Designing a minibinder against a Cyclobacterium HNH endonuclease domain-containing protein

The target was an HNH endonuclease domain-containing protein from Cyclobacterium, with this sequence: MLRKLTNAIFFWKEVAKVDGNIFCIYSNKEMSLENLSIDHFIPWSFVTHDQLWNLIPTTRSVNSSKGNNFPSLPEYLDPFVEIQHKAFKVFLENNQNNKKLLYDYTTIFKKDLEGIARLNSEEFGDILKENIHPLYQIGENMGFSTDWTL

The starting minibinder had this sequence: MKKLSQEEIEKLTEFDEDEAEERLNKLEELVNKYKKLKKEDPESFVKEWQIEDLESKVKRARKLLEKGDSGKEKLKNYFKQFKARLENINQ

The predicted pose of the binder on its target:
Amino acid sequence: MLRKLTNAIFFWKEVAKVDGNIFCIYSNKEMSLENLSIDHFIPWSFVTHDQLWNLIPTTRSVNSSKGNNFPSLPEYLDPFVEIQHKAFKVFLENNQNNKKLLYDYTTIFKKDLEGIARLNSEEFGDILKENIHPLYQIGENMGFSTDWTL
Amino acid sequence: MKKLSQEEIEKLTEFDEDEAEERLNKLEELVNKYKKLKKEDPESFVKEWQIEDLESKVKRARKLLEKGDSGKEKLKNYFKQFKARLENINQ
């Protein structure tokens, strides 16, 4: 099976062109575009997909440290949904020719791209959290390690 | 409202334990000025998503400040982010 991380790398590099410097939500350190690693917020071993709403940039060392662990929601959930909302808006505004990549968001938001674009930060974050929490609970019940912090 | 000079950005965003709270207060004031500018002039140099991003980062940095020494390294990294964000707004 080919992993679709090529699309995620393209997506985050396009966001970084507009946003400037990219910072890891886990370490709070700046990353170079050459060193981007793609993290599955909810681990790939649980979700088994590469949809953009679950993917964020980090470093290889942080990604290795996190492994298959579910991240601390008190520590990381708010920064996660915030960076996702920013990335969505920046990419949509600046990449009209490639907006099909954003269709990953339409499946969980149950809205078209214009509907998602009209959401304010709180609304976008609440919907994404509503999708994250059940996955987290199921992963914990299945025996995944939770509450990982860097 | 005029873009900040590089000197003004560096003064606001240099990490200094003794002045961190005052600089966060000034950054919060700046966020409010950008909000007013964007409301009065939607075509202004600052984008709404830039304002939202800066505001959320200032809030989180203030919480780190309240943790004292245990939050110090992360707080220092947030001041690096403030510099980068303000420089990007000025582009």

All the structures and binding effects described here were predicted by computation, and none was measured.

We began with glutamine in place of the binder's Lys47, a loop residue with no lasting contact with the target. The variant ranked better and became the running best. The glutamine made no lasting contact either. Elsewhere, the binder's Asp53 no longer sat close to the like charge of target Asp19, which may have helped, but the contacts offered no direct explanation.

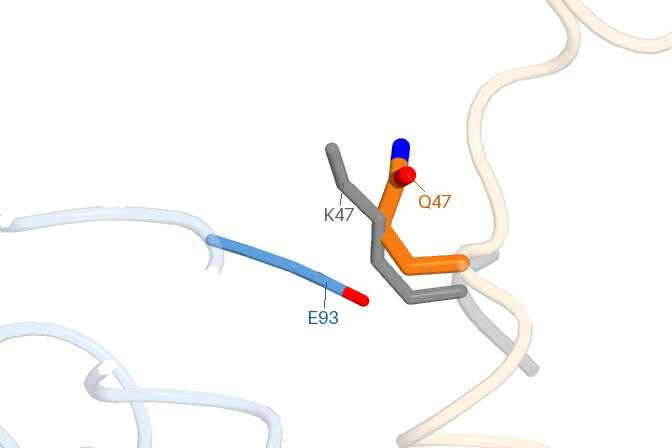
Glutamine in place of Lys47, shown with target Glu93; close-ups show the old side chain in gray, the new one in orange and target residues in blue. Each close-up shows one of several predicted models, with close polar atoms joined by dashes; only those that persist from model to model count as bonds in the text.

The next variant changed the binder's third helix, with arginine in place of Glu48, proline in place of Glu52 and glutamate in place of Asp53. Glu48 had grazed target Lys89, Glu52 had formed a salt bridge with it, and Asp53 had rested against target Lys86. Computed binding went down sharply, and we set the variant aside. It could not be placed on the target with confidence. Proline disrupts helices and arginine could repel Lys89, though neither was tested alone.

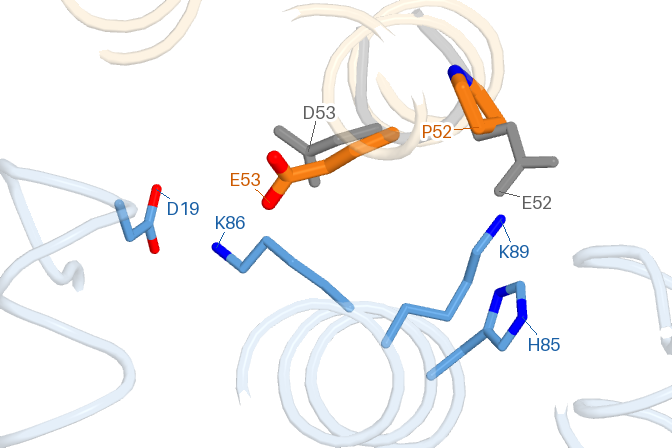
Glutamate in place of Asp53 and proline in place of Glu52, laid onto the earlier pose beside target Asp19, His85, Lys86 and Lys89.

Then came threonine in place of the binder's Ser5, in a loop that did not engage the target. The ranking was essentially unchanged, so serine stayed. Threonine also remained out of contact, which probably left its extra methyl group little to do.

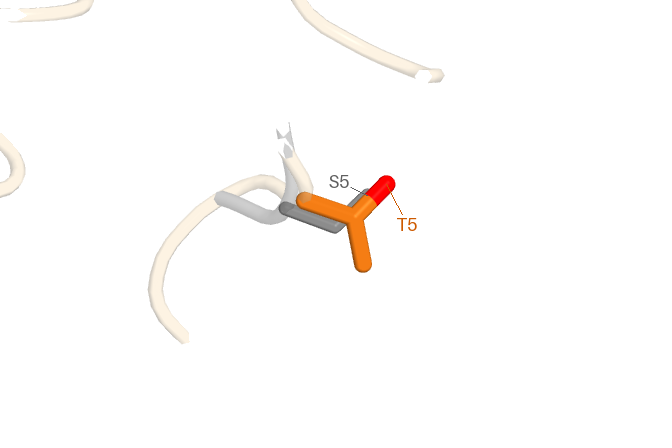
Threonine in place of Ser5, with no target residue near enough to draw.

Now consider methionine in place of both Glu48 and Glu52, with isoleucine in place of Lys74 on the binder's fourth helix. The glutamates had faced target Lys89, while Lys74 had formed a salt bridge with target Glu75. This variant ranked worse and was dropped. The binder took a different pose, with Met52 against target His133 and Gln137, Met48 brushing Gln137, and Ile74 making no stable contact. Losing those charge pairs may have removed what held the original orientation.

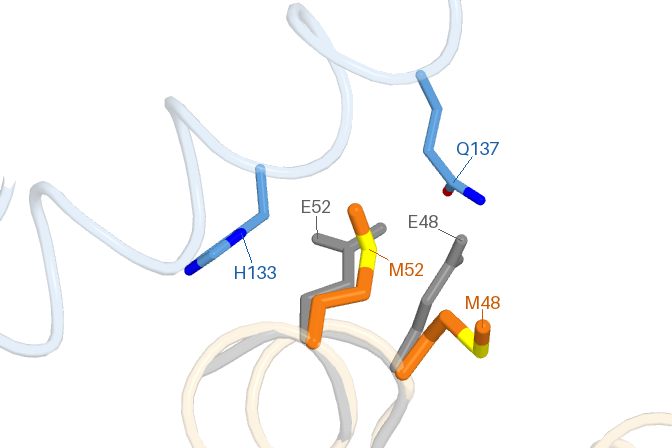
Methionine in place of Glu48 and Glu52, with the old binder laid onto the new pose near target His133 and Gln137.

Further along the binder's fourth helix, we tried tyrosine in place of Gln81, glutamate in place of Arg85 and tryptophan in place of Asn88. Gln81 had lain against target Phe23. Arg85 had paired with target Asp19 while sitting near the positive Lys86, and Asn88 had hydrogen-bonded to the backbone of target Val18 and Asp19. The variant was expected to be a much weaker binder and was not kept. No reliable pose emerged. A negative charge facing Asp19 and crowding by the rings were both plausible causes.

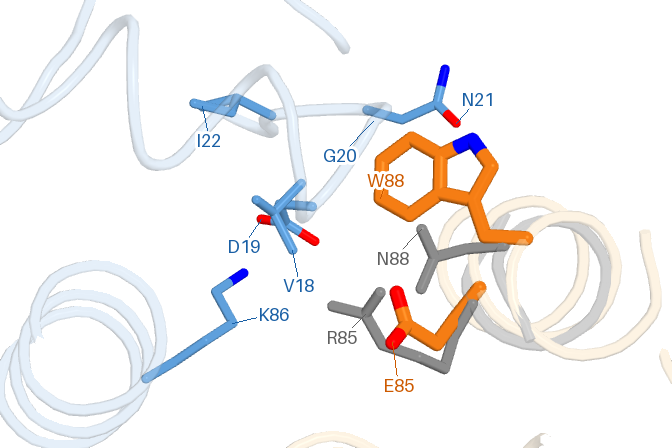
Tryptophan in place of Asn88 and glutamate in place of Arg85, laid onto the earlier pose beside target Val18, Asp19, Asn21 and Lys86.

The following variant had just methionine in place of Gln81, the binder residue lying on target Phe23. It ranked far worse, and glutamine stayed. Methionine still rested on Phe23, the binder's Arg85 now did too, and its Asp53 was again close to target Asp19. You might expect a greasy side chain to suit an aromatic neighbor. The result suggested that glutamine's polar amide mattered, although the contacts did not settle why.

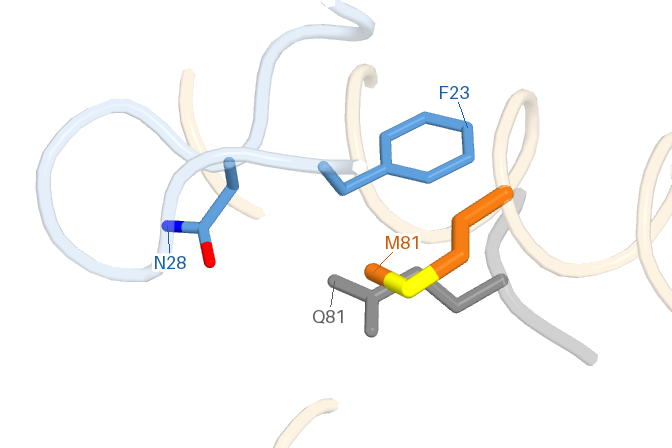
Methionine in place of Gln81, with target Phe23 and Asn28.

Next we combined serine in place of Asp53, leucine in place of Arg60 and tyrosine in place of Asn88. On the target, Asp53 had touched Lys86, Arg60 had lain against Pro79 and formed a salt bridge with Glu82, and Asn88 had bonded to the backbone of Val18 and Asp19. The changes were expected to reduce affinity greatly and were discarded. The model found no convincing placement. Leucine cannot replace a salt bridge, but with several sites disturbed, no single change could take the blame.

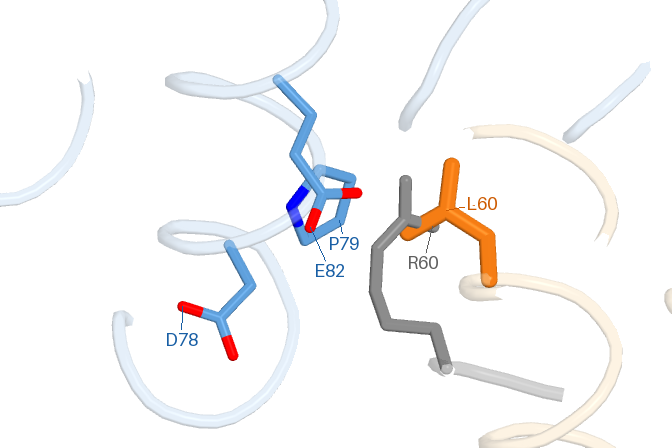
Leucine in place of Arg60, with target Asp78, Pro79 and Glu82.

Another variant put lysine in place of Glu48, valine in place of Glu52 and aspartate in place of Arg85. The binder's glutamates had faced target Lys89, and its arginine had paired with target Asp19. Computed binding fell steeply, leaving the running best as it was. The pose was uncertain. Probably the charge pattern no longer matched, since both salt bridges were removed and like charges could now face Lys89 and Asp19.

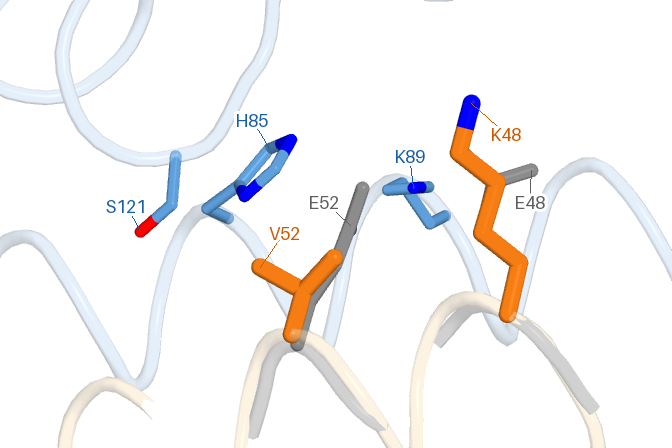
Valine in place of Glu52 and lysine in place of Glu48, laid onto the earlier pose near target His85, Lys89 and Ser121.

What about keeping every charge? We tried aspartate in place of Glu48 and arginine in place of both Lys57 and Lys74. These binder residues had, respectively, grazed target Lys89, sat near target Lys86 and paired with target Glu75. The variant ranked far worse and was abandoned. Again there was no trustworthy pose, so contacts could not explain it. Side-chain length and shape may have mattered as well as charge.

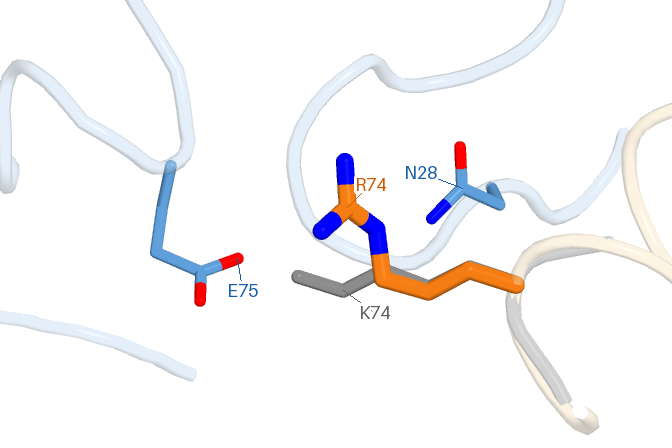
Arginine in place of Lys74, laid onto the earlier pose beside target Asn28 and Glu75.

We then put aspartate in place of the binder's Asn77, which had rested against Asn28 in a target loop. This change was expected to enhance affinity, and the variant became the running best. Aspartate kept the Asn28 contact and also lay against target Lys29, forming a salt bridge with it. The likely benefit was a complementary charge added with almost no change in size.

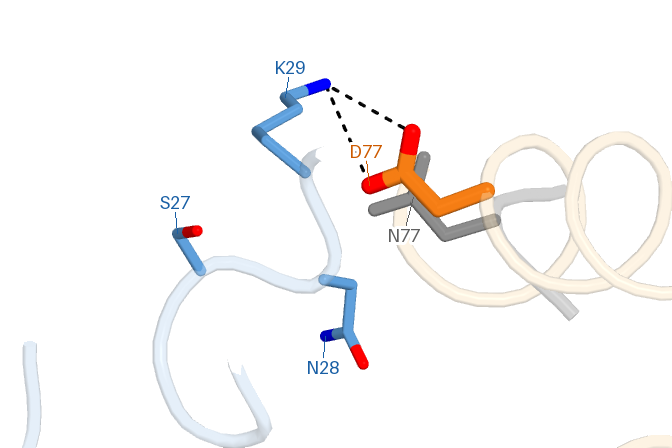
Aspartate in place of Asn77, with target Ser27, Asn28 and Lys29.

On that background came glycine in place of Glu14, lysine in place of Gln47 and isoleucine in place of Phe82. None of these binder residues, two in loops and one in the fourth helix, had been in lasting contact with the target. Computed binding went up, and all three changes were carried forward. The new residues made no lasting contacts either, so any effect was presumably indirect, and none could be credited separately. Notice that this undid the earlier change at position 47, so glutamine was not essential there.

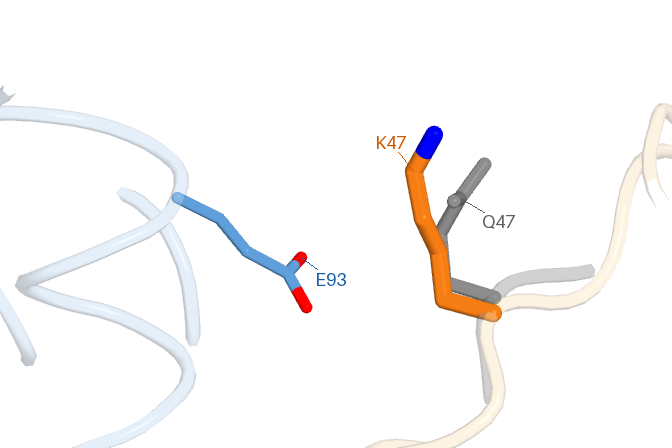
Lysine in place of Gln47, with target Glu93.

We returned to the binder's salt bridge with target Glu75, putting tyrosine in place of Lys74. The variant was expected to be a far weaker binder, so lysine remained. Tyrosine only skimmed target Asn28 and Glu75. Losing the charge pair was the likely cost, though the earlier combination containing arginine left it unclear whether just any positive residue would serve.

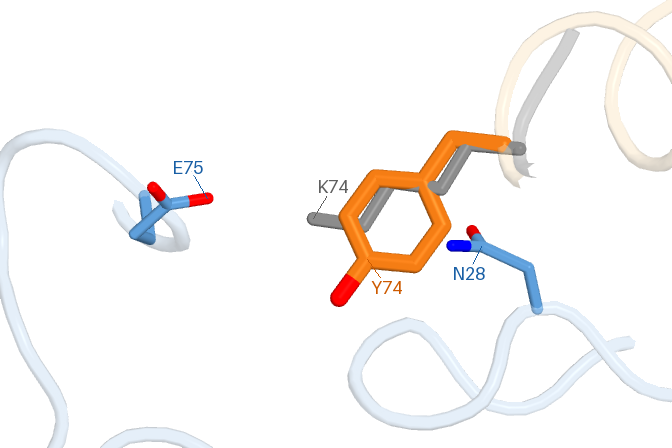
Tyrosine in place of Lys74, with target Asn28 and Glu75.

The next combination was arginine in place of Lys57, threonine in place of Asp77 and histidine in place of Arg85. On the target, Lys57 had been near Lys86, Asp77 had engaged Asn28 and Lys29, and Arg85 had held Asp19 through a salt bridge and a backbone hydrogen bond. It ranked far worse and was not adopted. Arg57 stayed near Lys86, Thr77 kept only Asn28, and His85 scarcely reached Asp19. The binder's Asn88 also lost its bond to the backbone of target Val18. Together, these losses probably loosened the fourth helix's hold.

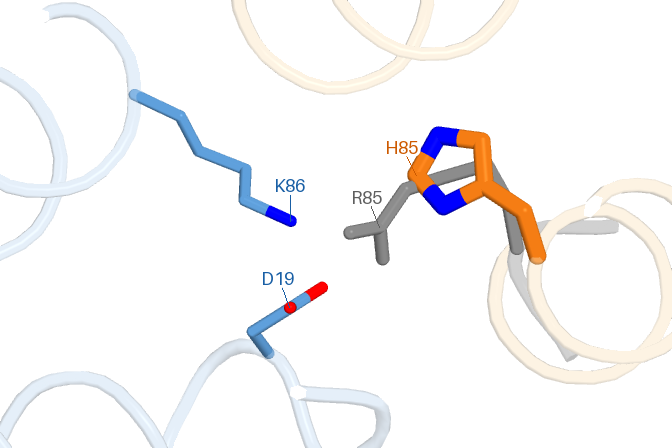
Histidine in place of Arg85, with target Asp19 and Lys86.

Then we tried arginine in place of the binder's Ala84, which had nestled against target Asn21 and Phe23. Computed binding stayed about level, and alanine was retained. Arginine preserved that packing and added a salt bridge with target Glu30. Perhaps the cost of restraining a long, well-hydrated side chain offset the attraction.

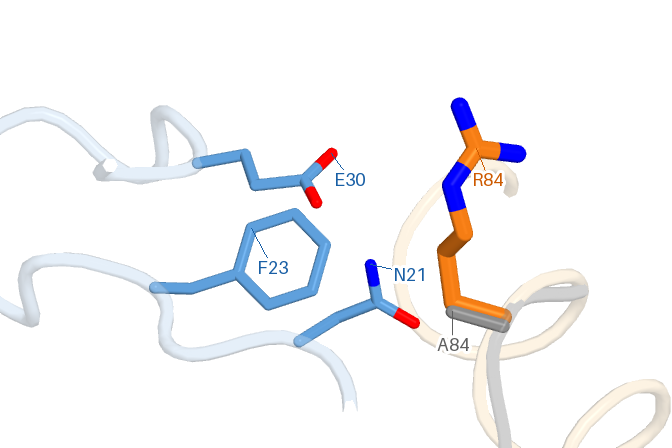
Arginine in place of Ala84, with target Asn21, Phe23 and Glu30.

Another variant had alanine in place of the binder's Asp53, which had lain against target Lys86 in a salt bridge while sitting near the negative target Asp19. The change was expected to reduce affinity substantially, and aspartate stayed. Alanine hardly touched Lys86, the binder's Lys57 was no longer near it, and its Arg60 lost target Pro79 and Glu82. Asp53 apparently helped seat the third helix, outweighing any repulsion from Asp19.

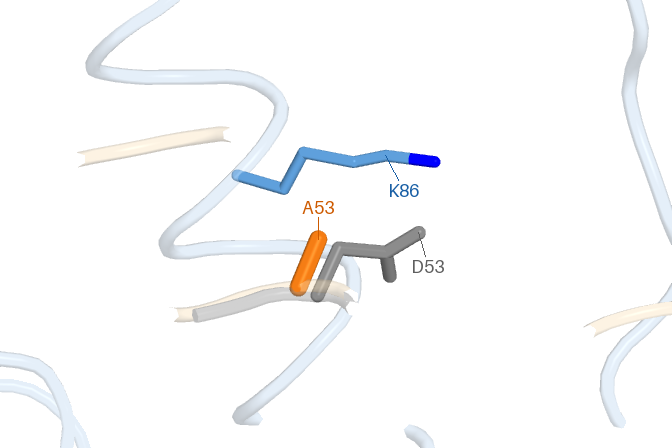
Alanine in place of Asp53, with target Lys86.

We also tried aspartate in place of Glu48, valine in place of Gln81 and glutamate in place of Arg85. On the target, Glu48 had grazed Lys89, Gln81 had lain on Phe23 and by now bonded to the Asn28 backbone, and Arg85 had held Asp19. This variant ranked far worse and was set aside. Asp48 made no stable contact, Val81 kept only Phe23, and Glu85 faced the like charge of Asp19. The binder's Asp77 and Asn88 also lost their contacts with target Asn28 and Val18, respectively. Repulsion and lost hydrogen bonds probably acted together.

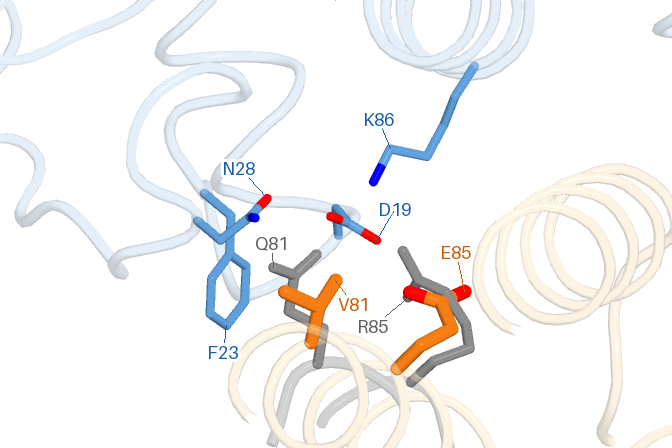
Glutamate in place of Arg85 and valine in place of Gln81, with target Asp19, Phe23, Asn28 and Lys86.

The best design overall carried glycine in place of Glu14, aspartate in place of Asn77 and isoleucine in place of Phe82. It ranked far better than the start, with a confidently predicted interface, and had this sequence: MKKLSQEEIEKLTGFDEDEAEERLNKLEELVNKYKKLKKEDPESFVKEWQIEDLESKVKRARKLLEKGDSGKEKLKDYFKQIKARLENINQ

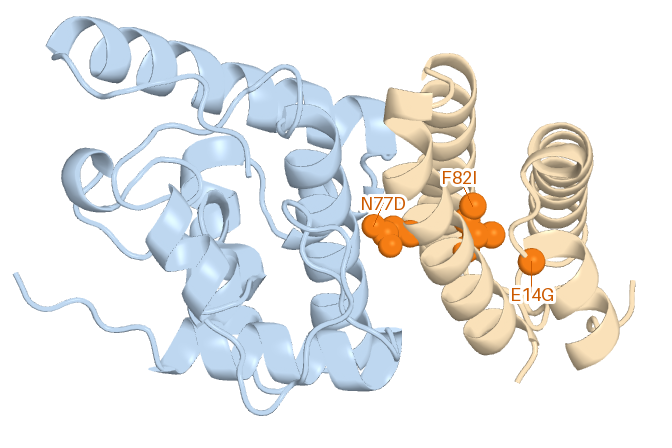
The final complex, with the target in pale blue, the binder in pale orange and side chains differing from the start as orange spheres.

So what did this target want? The predictions favored two binder helices with well-matched charges. On the third helix, that meant aspartate at 53 for target Lys86, along with Glu52 for target Lys89 and Arg60 for target Glu82, though those two were changed only in combinations. The binder's Trp49, never varied, supplied a large ring against target Val18, Lys86 and Val90.

On the fourth helix, the single changes favored lysine at 74 for target Glu75, aspartate at 77 for target Lys29, and glutamine at 81 beside target Phe23 and Asn28. Combinations supported keeping Arg85 for target Asp19 and Asn88 for the neighboring target backbone, while position 84 accepted alanine or arginine. The predictions argued against trading the interface's polar side chains for greasy or aromatic ones, reversing charges opposite target Asp19 or Lys89, and assuming that every added salt bridge would help.